# Editing a nanobody against the bacterial UPF0235 protein GW756_03580

Target, UPF0235 protein GW756_03580: MEFLASLKAQLKSKKDLKLKVKVTPSAPRSEIFDQLADGTLKVRLQAPPENGKANKALLKLLQKEFNAEAEIISGETSSKKQIRLDSREEP

Starting nanobody, numbered sequentially: QVQLVETGGGLVQTGGSLRLSCKASGRTSRLTSMGWFRQAPGKERDFVAKIRLRKGSTTYADSVKGRFTISRDNASNMVYLLMNNLKPEDTAVYYCAASDVLLIRQTSASDYDYWGQGTQVTVSS

This is the structural model for those sequences.
């Protein structure tokens, strides 16, 4: 997906990046599968909807995809969340 | 997986100091945070302190703030807890804990996936 490559390039350049995500829990597998017109990433998660489990699964997915540390900075209990990524890579 | 081993526990008088060490080994490259919990007899494990390994930011329980200092040495995969001005109520088994995610609060034992065996700290009157 080309939008992921663009985001990875931005993250590498800026070392951190804020993302909006919309989460659908209880899916057959965890994946980033689309991007809305405003840039929000659509994410489905295998984990159940309970906040703690889905949030951990989301953060692990994003950390692996972007090779970065991820934290929820708003929307902890909402399907719409803001995430800060901090790149593990050095320029 | 990740293995955590605590050292540095022991017996110390009120007002004394100890430094605990935790060595992380195994698949440590994905760890984001490490911390310390303590458990007195008959009580639950209580949060003491945590540190974000990459950035070094720290969080402390109110009961230890100003007396305890958490630090890390990423080159050796070590985390330390310097405990100053110890009190009898600090007597507990101290556990090192680690996580591979950053959570907003991260002060509950259920927020951590890897645990050490614990080291006894006893503060005598």
């Amino acid at each position: 997906m080309e939008f992921l490559a663009s985001l990875k390039a931005q993250l590498k350049s800026k070392k951190d990046l804020k993302l909006k995500v919309k989460v659908t829990p209880s899916a057959p597998r965890s994946e980033i599968f689309d991007q809305l017109a405003d840039g929000t990433l659509k994410v489905r998660l295998q984990a159940p909807p309970e906040n703690g489990k889905a949030n951990k699964a989301l953060l692990k997915l994003l950390q692996k995809e972007f090779n970065a540390e991820a934290e929820i900075i708003s929307g902890e209990t909402s399907s719409k969340k803001q995430i800060r990524l901090d790149s593990r890579e050095e320029p | 997986q990740v293995q955590l081993v605590e050292t540095g526990g022991g017996l110390v008088q009120t007002g004394g100091s100890l430094r605990l060490s935790c060595k992380a080994s195994g698949r440590t490259s994905r760890l984001t945070s490490m911390g310390w919990f303590r458990q007195a007899p008959g009580k639950e494990r209580d949060f003491v302190a945590k540190i974000r390994l990459r950035k070094g930011s720290t969080t402390y329980a109110d009961s230890v703030k100003g007396r305890f200092t958490i630090s890390r040495d990423n080159a050796s995969n070590m985390v330390y807890l310097l405990m100053n001005n110890l009190k009898p109520e600090d007597t507990a088994v101290y556990y090192c804990a680690a996580s591979d995610v950053l959570l907003i609060r991260q002060t509950s034992a259920s927020d951590y996936d890897y645990w050490g065996q614990g080291t006894q700290v006893t503060v005598s009157s």

All structures and binding outcomes here were predicted by computation, and none was measured in an assay.

## Trial 1: Arg105 to Pro

The binder's Arg105, in CDR3, had no lasting contact with the target. Swapping it for proline left predicted binding about the same. Proline found no partner either, and the starting design was kept.

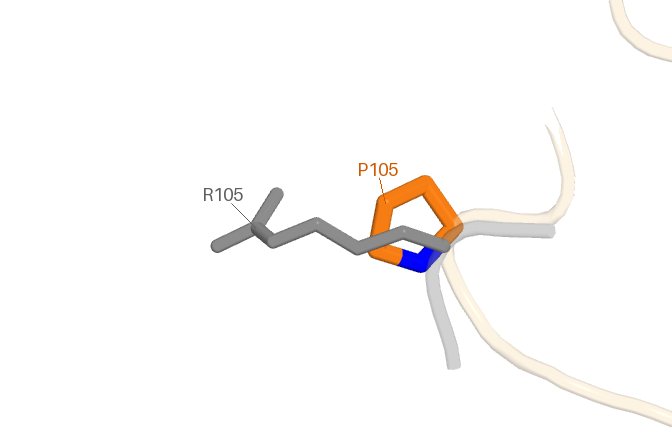
Arg105 to Pro, old side chain gray and new orange, with no target residue (blue in these close-ups) near enough to draw. In every panel, a dashed line is a polar contact in that particular model; the text follows the consensus of the predictions, so the two can differ.

## Trial 2: Asp100 to Gln

Asp100 in CDR3 formed a salt bridge with target Lys60 and a backbone hydrogen bond to target Gln63. The predicted effect of glutamine was negative. It kept the backbone bond and still reached Lys60, but a neutral hydrogen bond was probably a poor substitute for the charge pair.

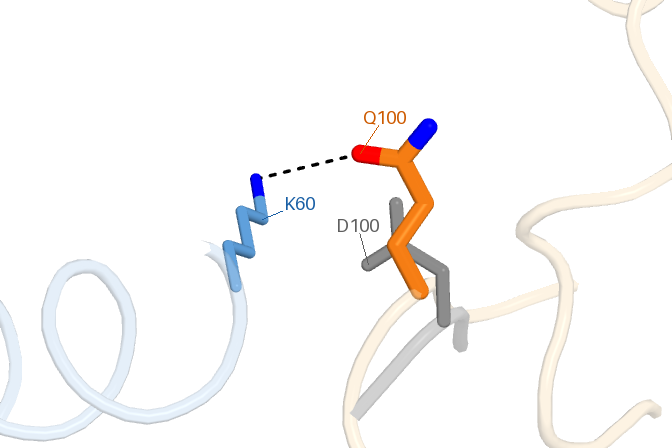
Asp100 to Gln beside target Lys60.

## Trial 3: Arg30 to Asp, Leu31 to Lys, Arg52 to Tyr

In CDR1, Arg30 sat near the like-charged target Arg88, and Leu31 grazed target Glu69. Arg52 in CDR2 made salt bridges with target Glu69, Glu71 and Asp86. Together, the edits were computed to be highly unfavorable. The variant could not be placed reliably on the target. Removing a positive charge from that acidic patch was a plausible cause, though it was not tested alone.

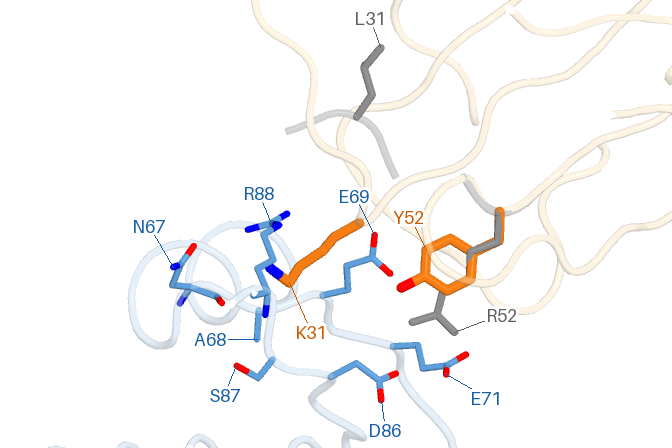
Arg52 to Tyr and Leu31 to Lys, overlaid on the earlier pose near target Glu69, Glu71, Asp86 and Arg88.

## Trial 4: Ile104 to Gly

Ile104 in CDR3 rested against target Ile72 and Glu76. With glycine there, the modelled interaction got stronger, and this became the best design so far. Gly104 made no steady contact, but binder Leu102 now also lay against target Glu71. A more flexible backbone may have let the loop settle better.

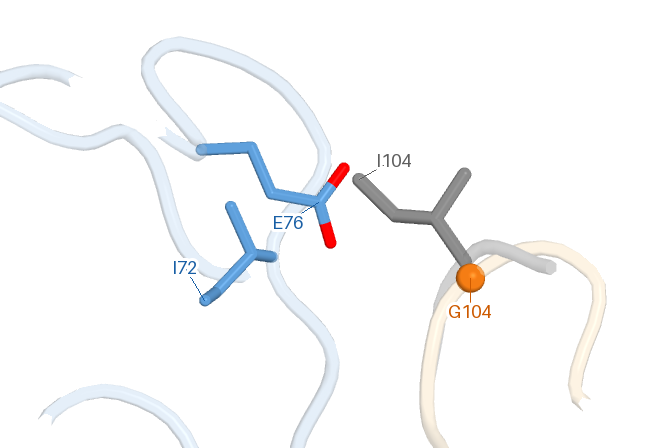
Ile104 to Gly beside target Ile72 and Glu76.

## Trial 5: Leu31 to Ser, Gly104 to Arg, Asp113 to Gly

Binder Leu31 brushed target Glu69, Gly104 had no partner, and Asp113 in CDR3 paired with target Lys56. The combination was predicted to diminish binding. Ser31 and Gly113 held no contacts, while Arg104 only skimmed target Ile72, Ile73 and Glu76. Either the lost salt bridge or reduced flexibility at 104 could have been responsible.

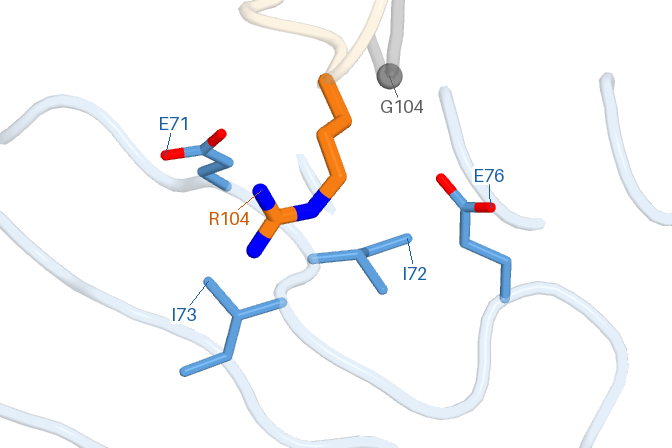
Gly104 to Arg with target Glu71, Ile72, Ile73 and Glu76.

## Trial 6: Leu102 to Ala, Leu103 to Gly, Ser110 to Gly

Within CDR3, Leu102 lay against target Glu69 and Glu71, while Leu103 and Ser110 lightly touched target Leu59 and Lys56, respectively. Trimming all three had a strongly negative predicted effect. No dependable binding pose emerged, perhaps because the loop lost packing and became too loose.

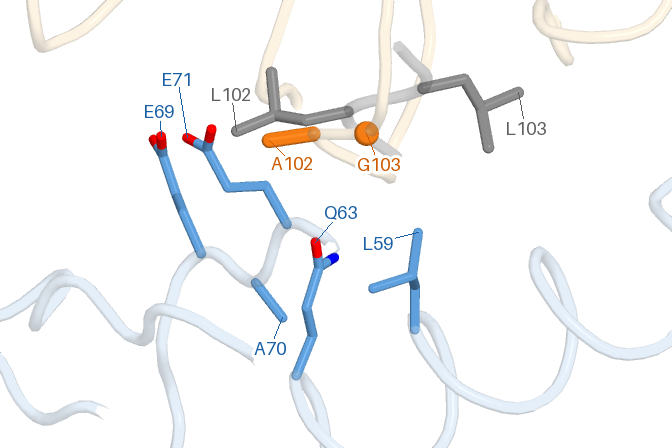
Leu102 to Ala and Leu103 to Gly near target Leu59, Glu69, Ala70 and Glu71.

## Trial 7: Arg105 to Pro

Binder Arg105, now next to Gly104, still lacked a steady partner. Proline was computed to be about neutral, and it was not kept. It made no lasting contact itself, although binder Leu103 settled against target Asn55 and Leu59.

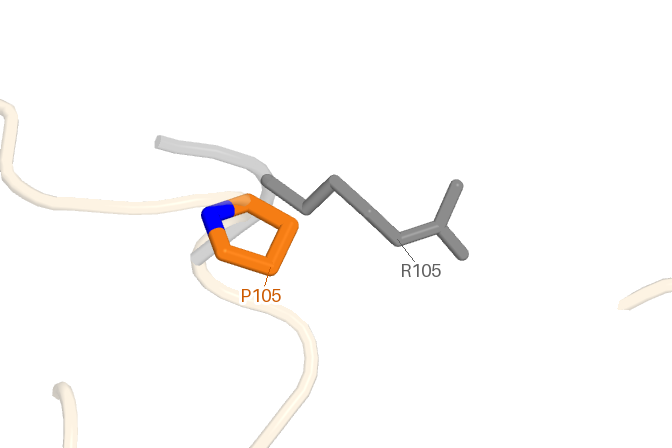
Arg105 to Pro, with no target residue close enough to show.

## Trial 8: Gln106 to Ser

Gln106 in CDR3 had no persistent contact with the target. The modelled interaction got weaker with serine, which had none either. Target Lys60 traded its salt bridge from binder Asp100 to Asp113, but the contacts did not clearly explain the result.

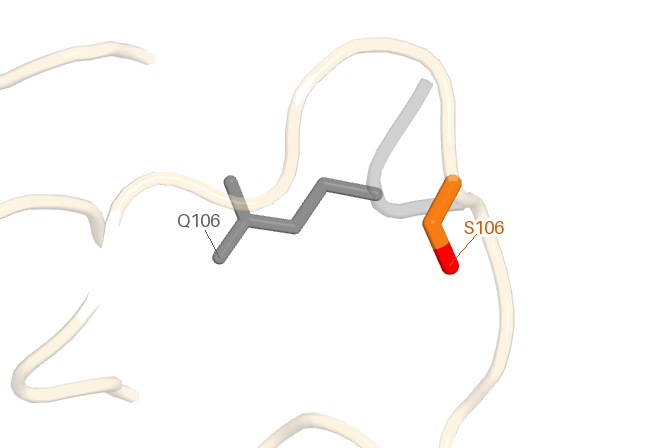
Gln106 to Ser, with no target residue within drawing range.

## Trial 9: Ser29 to Gln, Arg52 to Tyr, Val101 to Ile

Ser29 in CDR1 grazed target Arg88, and binder Arg52 engaged the acidic patch. Val101 in CDR3 nestled against Lys56, Leu59 and Lys60 on the target's helix. These edits were predicted to diminish binding sharply, and the pose became uncertain. Tyr52 was again a suspect, though isoleucine might also have crowded the helix.

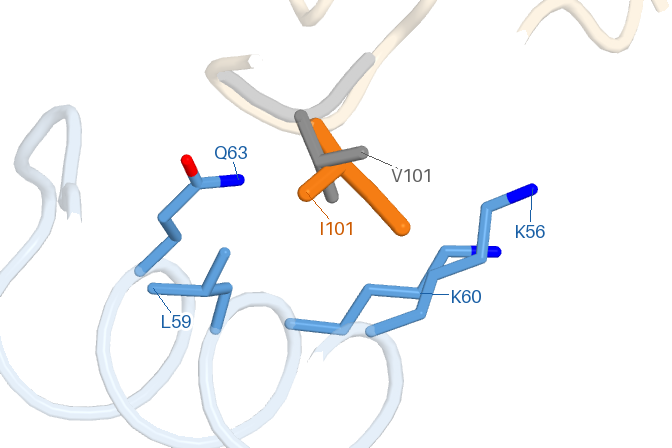
Val101 to Ile, overlaid on the earlier pose with target Lys56, Leu59, Lys60 and Gln63.

## Trial 10: Leu103 to Gly, Arg105 to Pro, Asp111 to Tyr

Of these CDR3 residues, Leu103 just reached target Leu59, while Arg105 and Asp111 had no stable partners. The predicted effect was positive, and all three edits joined Gly104 in the best design so far.

Gly103 formed a backbone-to-backbone hydrogen bond with Ile72 on a target strand, and Pro105 packed against target Ile72 and Glu76. Tyr111 lay against target Asn55 and Lys56 and hydrogen-bonded to Asn55 and Glu76. Binder Gln106 also engaged that glutamate, although Asp100 lost its salt bridge to target Lys60. Since proline alone had done little, the edits may have cooperated, with glycine letting the loop approach the strand and the rings filling the space nearby.

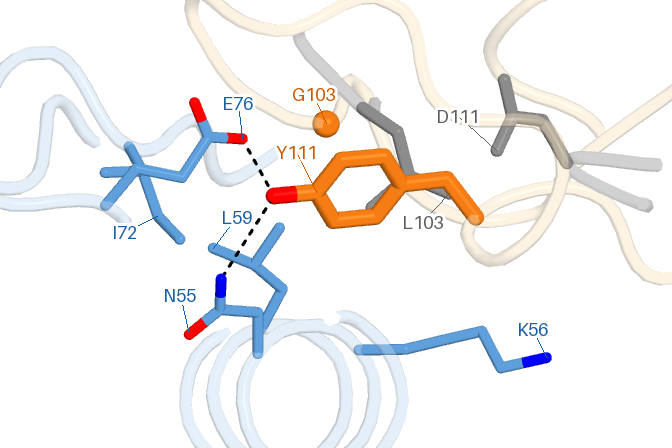
Asp111 to Tyr and Leu103 to Gly with target Asn55, Lys56, Leu59, Ile72 and Glu76.

## Trial 11: Arg52 to Tyr, Asp100 to Gly, Asp113 to Leu

Binder Arg52 paired with target Glu69 and Asp86, and Asp113 with target Lys56 and Lys60. The backbone of Asp100 bonded to target Gln63. After these edits the modelled interaction got much weaker, with no trustworthy pose. Stripping charge from both the acidic patch's partner and the helix's partners probably removed important anchors.

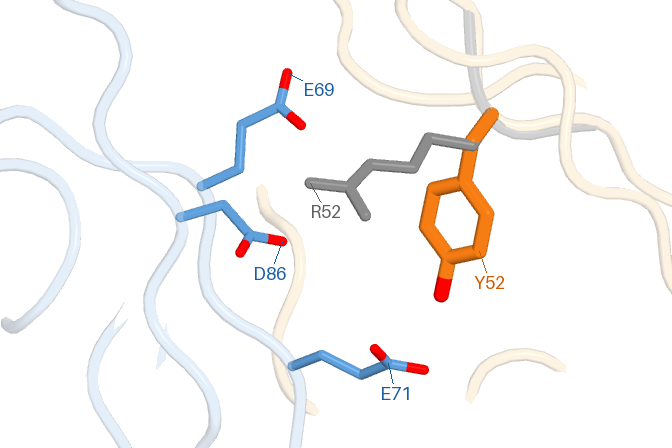
Arg52 to Tyr, overlaid on the earlier pose with target Glu69, Glu71 and Asp86.

## Trial 12: Arg52 to Lys, Arg54 to His, Pro105 to Lys

In CDR2, Arg52 and Arg54 both formed salt bridges with target Glu69, and Arg52 also with target Asp86. Pro105 sat against target Ile72 and Glu76. The set was computed to be very unfavorable. Lys52 paired with target Glu71 instead, His54 hardly reached Glu69, and Lys105 offered only a backbone hydrogen bond to Glu76. Arginine's broad guanidinium group may span the acids better than lysine can, but the lost proline packing could also have mattered.

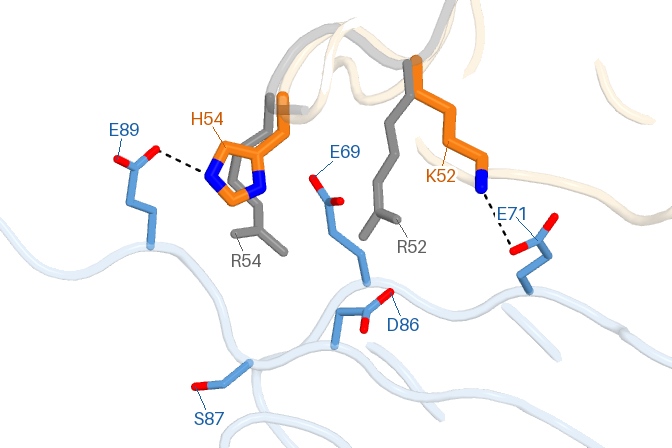
Arg54 to His and Arg52 to Lys near target Glu69, Glu71 and Asp86.

## Trial 13: Tyr111 to Asn

Binder Tyr111 leaned on target Asn55 and Lys56 and hydrogen-bonded to Asn55 and Glu76. Asparagine was predicted to diminish binding. It only brushed Lys56, suggesting that the site needed tyrosine's reach and ring surface, beyond a polar group alone.

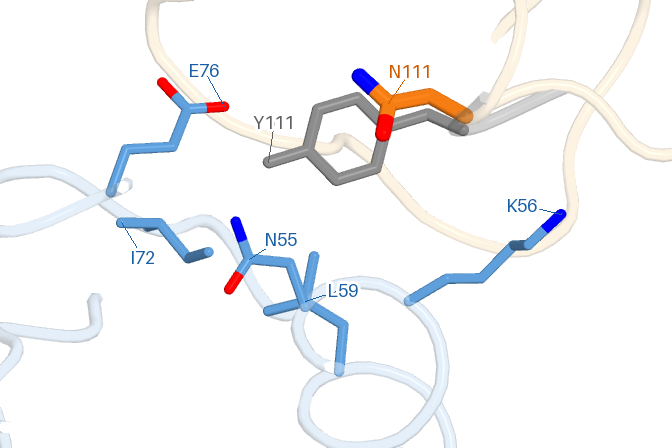
Tyr111 to Asn near target Asn55, Lys56 and Glu76.

## Trial 14: Asp100 to Arg, Ser108 to Gly, Ser110 to Glu

In CDR3, Asp100 and Ser110 made backbone hydrogen bonds to target Gln63 and Lys56, respectively, while Ser108 had no regular partner. The modelled interaction stayed about level, and the edits were dropped. Both backbone bonds survived. New packing of Glu110 against target Asn51 and Gly52 may have offset repulsion between Arg100 and target Lys60.

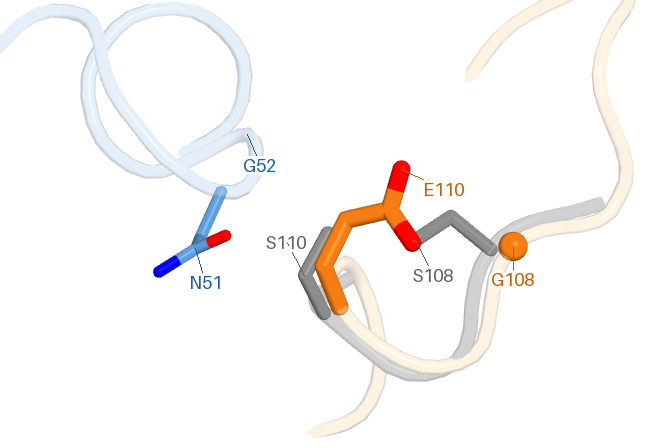
Ser110 to Glu and Ser108 to Gly with target Asn51 and Gly52.

## Trial 15: Leu102 to Ile

Binder Leu102 lay along target Glu69, Ala70 and Glu71, bonding backbone to backbone with Ala70. The predicted effect of isoleucine was negligible, so leucine stayed. The isomer reproduced these contacts, apparently because its size and hydrophobicity were similar.

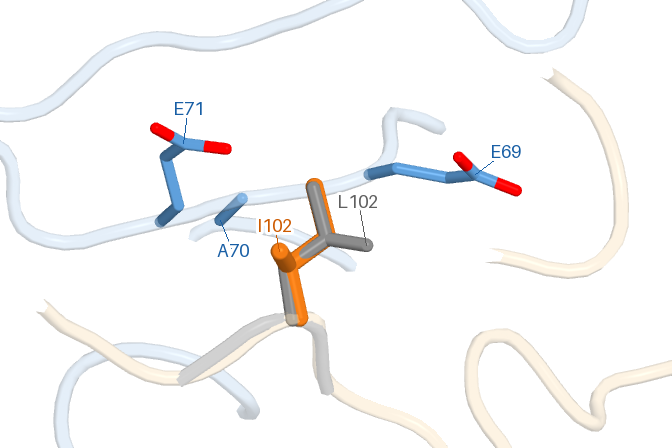
Leu102 to Ile with target Glu69, Ala70 and Glu71.

## Trial 16: Asp100 to Glu

At this stage, binder Asp100 held only its backbone hydrogen bond to target Gln63. Glutamate was predicted to boost binding and was carried into the best design so far. It kept that bond, packed against target Lys60 and restored the salt bridge to it. The extra methylene likely supplied the reach needed in the remodelled loop.

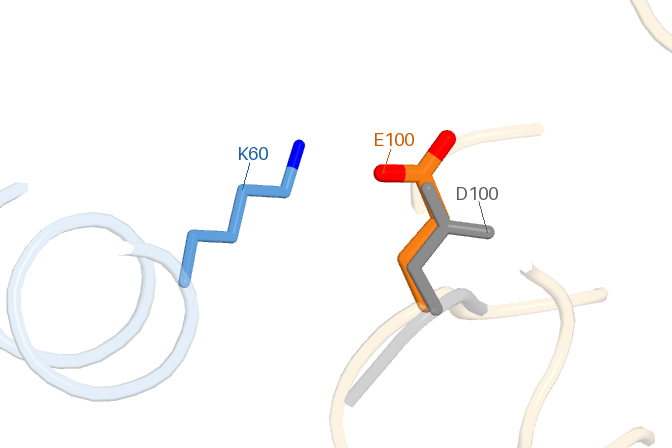
Asp100 to Glu beside target Lys60.

## Trial 17: Gly104 to Pro

Binder Gly104 made only glancing contact with target Ile72 and Glu76. Proline was computed to be strongly unfavorable. It packed against Glu76, but binder Leu102 and Gly103 lost their backbone bonds to target Ala70 and Ile72. Its rigid ring probably prevented the shape needed for pairing with the strand.

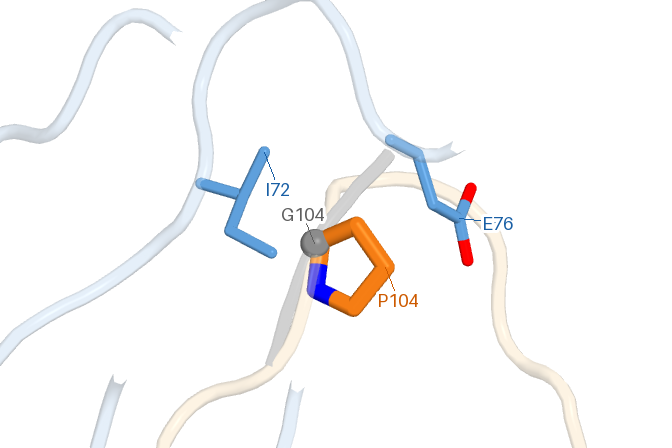
Gly104 to Pro beside target Ile72 and Glu76.

## Trial 18: Thr32 to Tyr, Lys55 to Arg, Ser110 to Asp

Thr32 in CDR1 touched target Glu69, Lys55 in CDR2 paired with target Asp86, and Ser110 contacted target Gly52 and Lys56. The predicted effect was negative. Those contacts persisted, and Tyr32 also reached target Gln63 and Arg88, but binder Leu102 lost its backbone bond to target Ala70. Added bulk may have nudged CDR3 aside, though no single edit could be blamed.

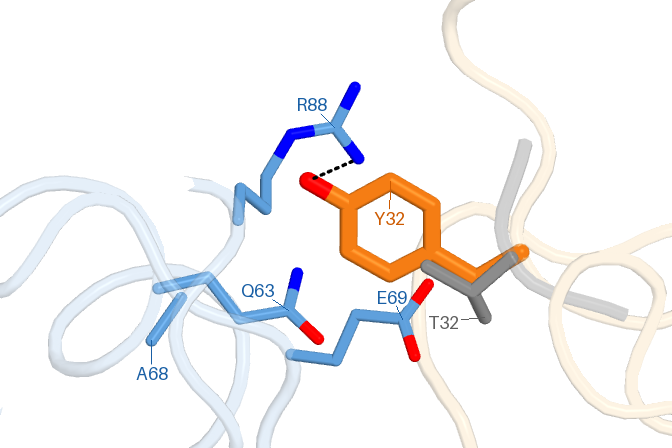
Thr32 to Tyr with target Gln63, Ala68, Glu69 and Arg88.

## The final design and what the target favored

The best design overall came from trial 16, with predicted binding far stronger than at the start. It carried Asp100 to Glu, Leu103 to Gly, Ile104 to Gly, Arg105 to Pro and Asp111 to Tyr, all in CDR3, and its interface was modelled with confidence.

Final nanobody: QVQLVETGGGLVQTGGSLRLSCKASGRTSRLTSMGWFRQAPGKERDFVAKIRLRKGSTTYADSVKGRFTISRDNASNMVYLLMNNLKPEDTAVYYCAASEVLGGPQTSASYYDYWGQGTQVTVSS

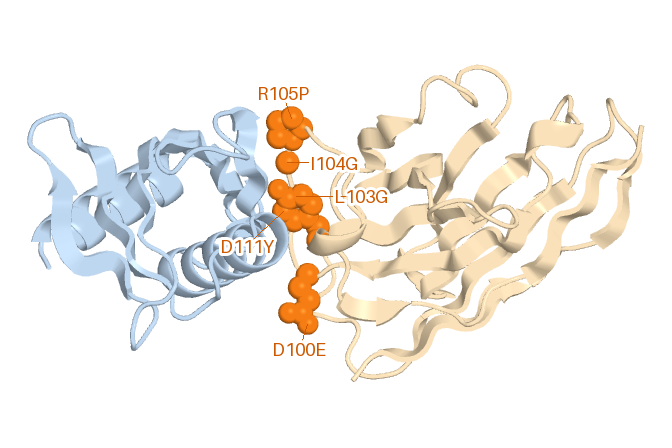
The final complex, target pale blue and binder pale orange, with side chains that differ from the start as orange spheres.

The predictions favored complementary charge on both sides of the site. Binder Arg52, Arg54 and Lys55 met the patch formed by target Glu69 and Asp86, while binder Glu100 and Asp113 faced the helix bearing target Lys56 and Lys60. Packing came from the binder's compact Val101, leucine or isoleucine at 102, Pro105 and the aromatic Tyr111. Glycines at 103 and 104 appeared to let CDR3 pair with the backbone of target Ala70 and Ile72.

The predictions disfavored designs that replaced binder Arg52 or Asp113, although those edits always came with others. They also argued against a bulky or rigid residue at 104, shortening Gln106 or Tyr111, and gaining side-chain contacts at the cost of backbone pairing.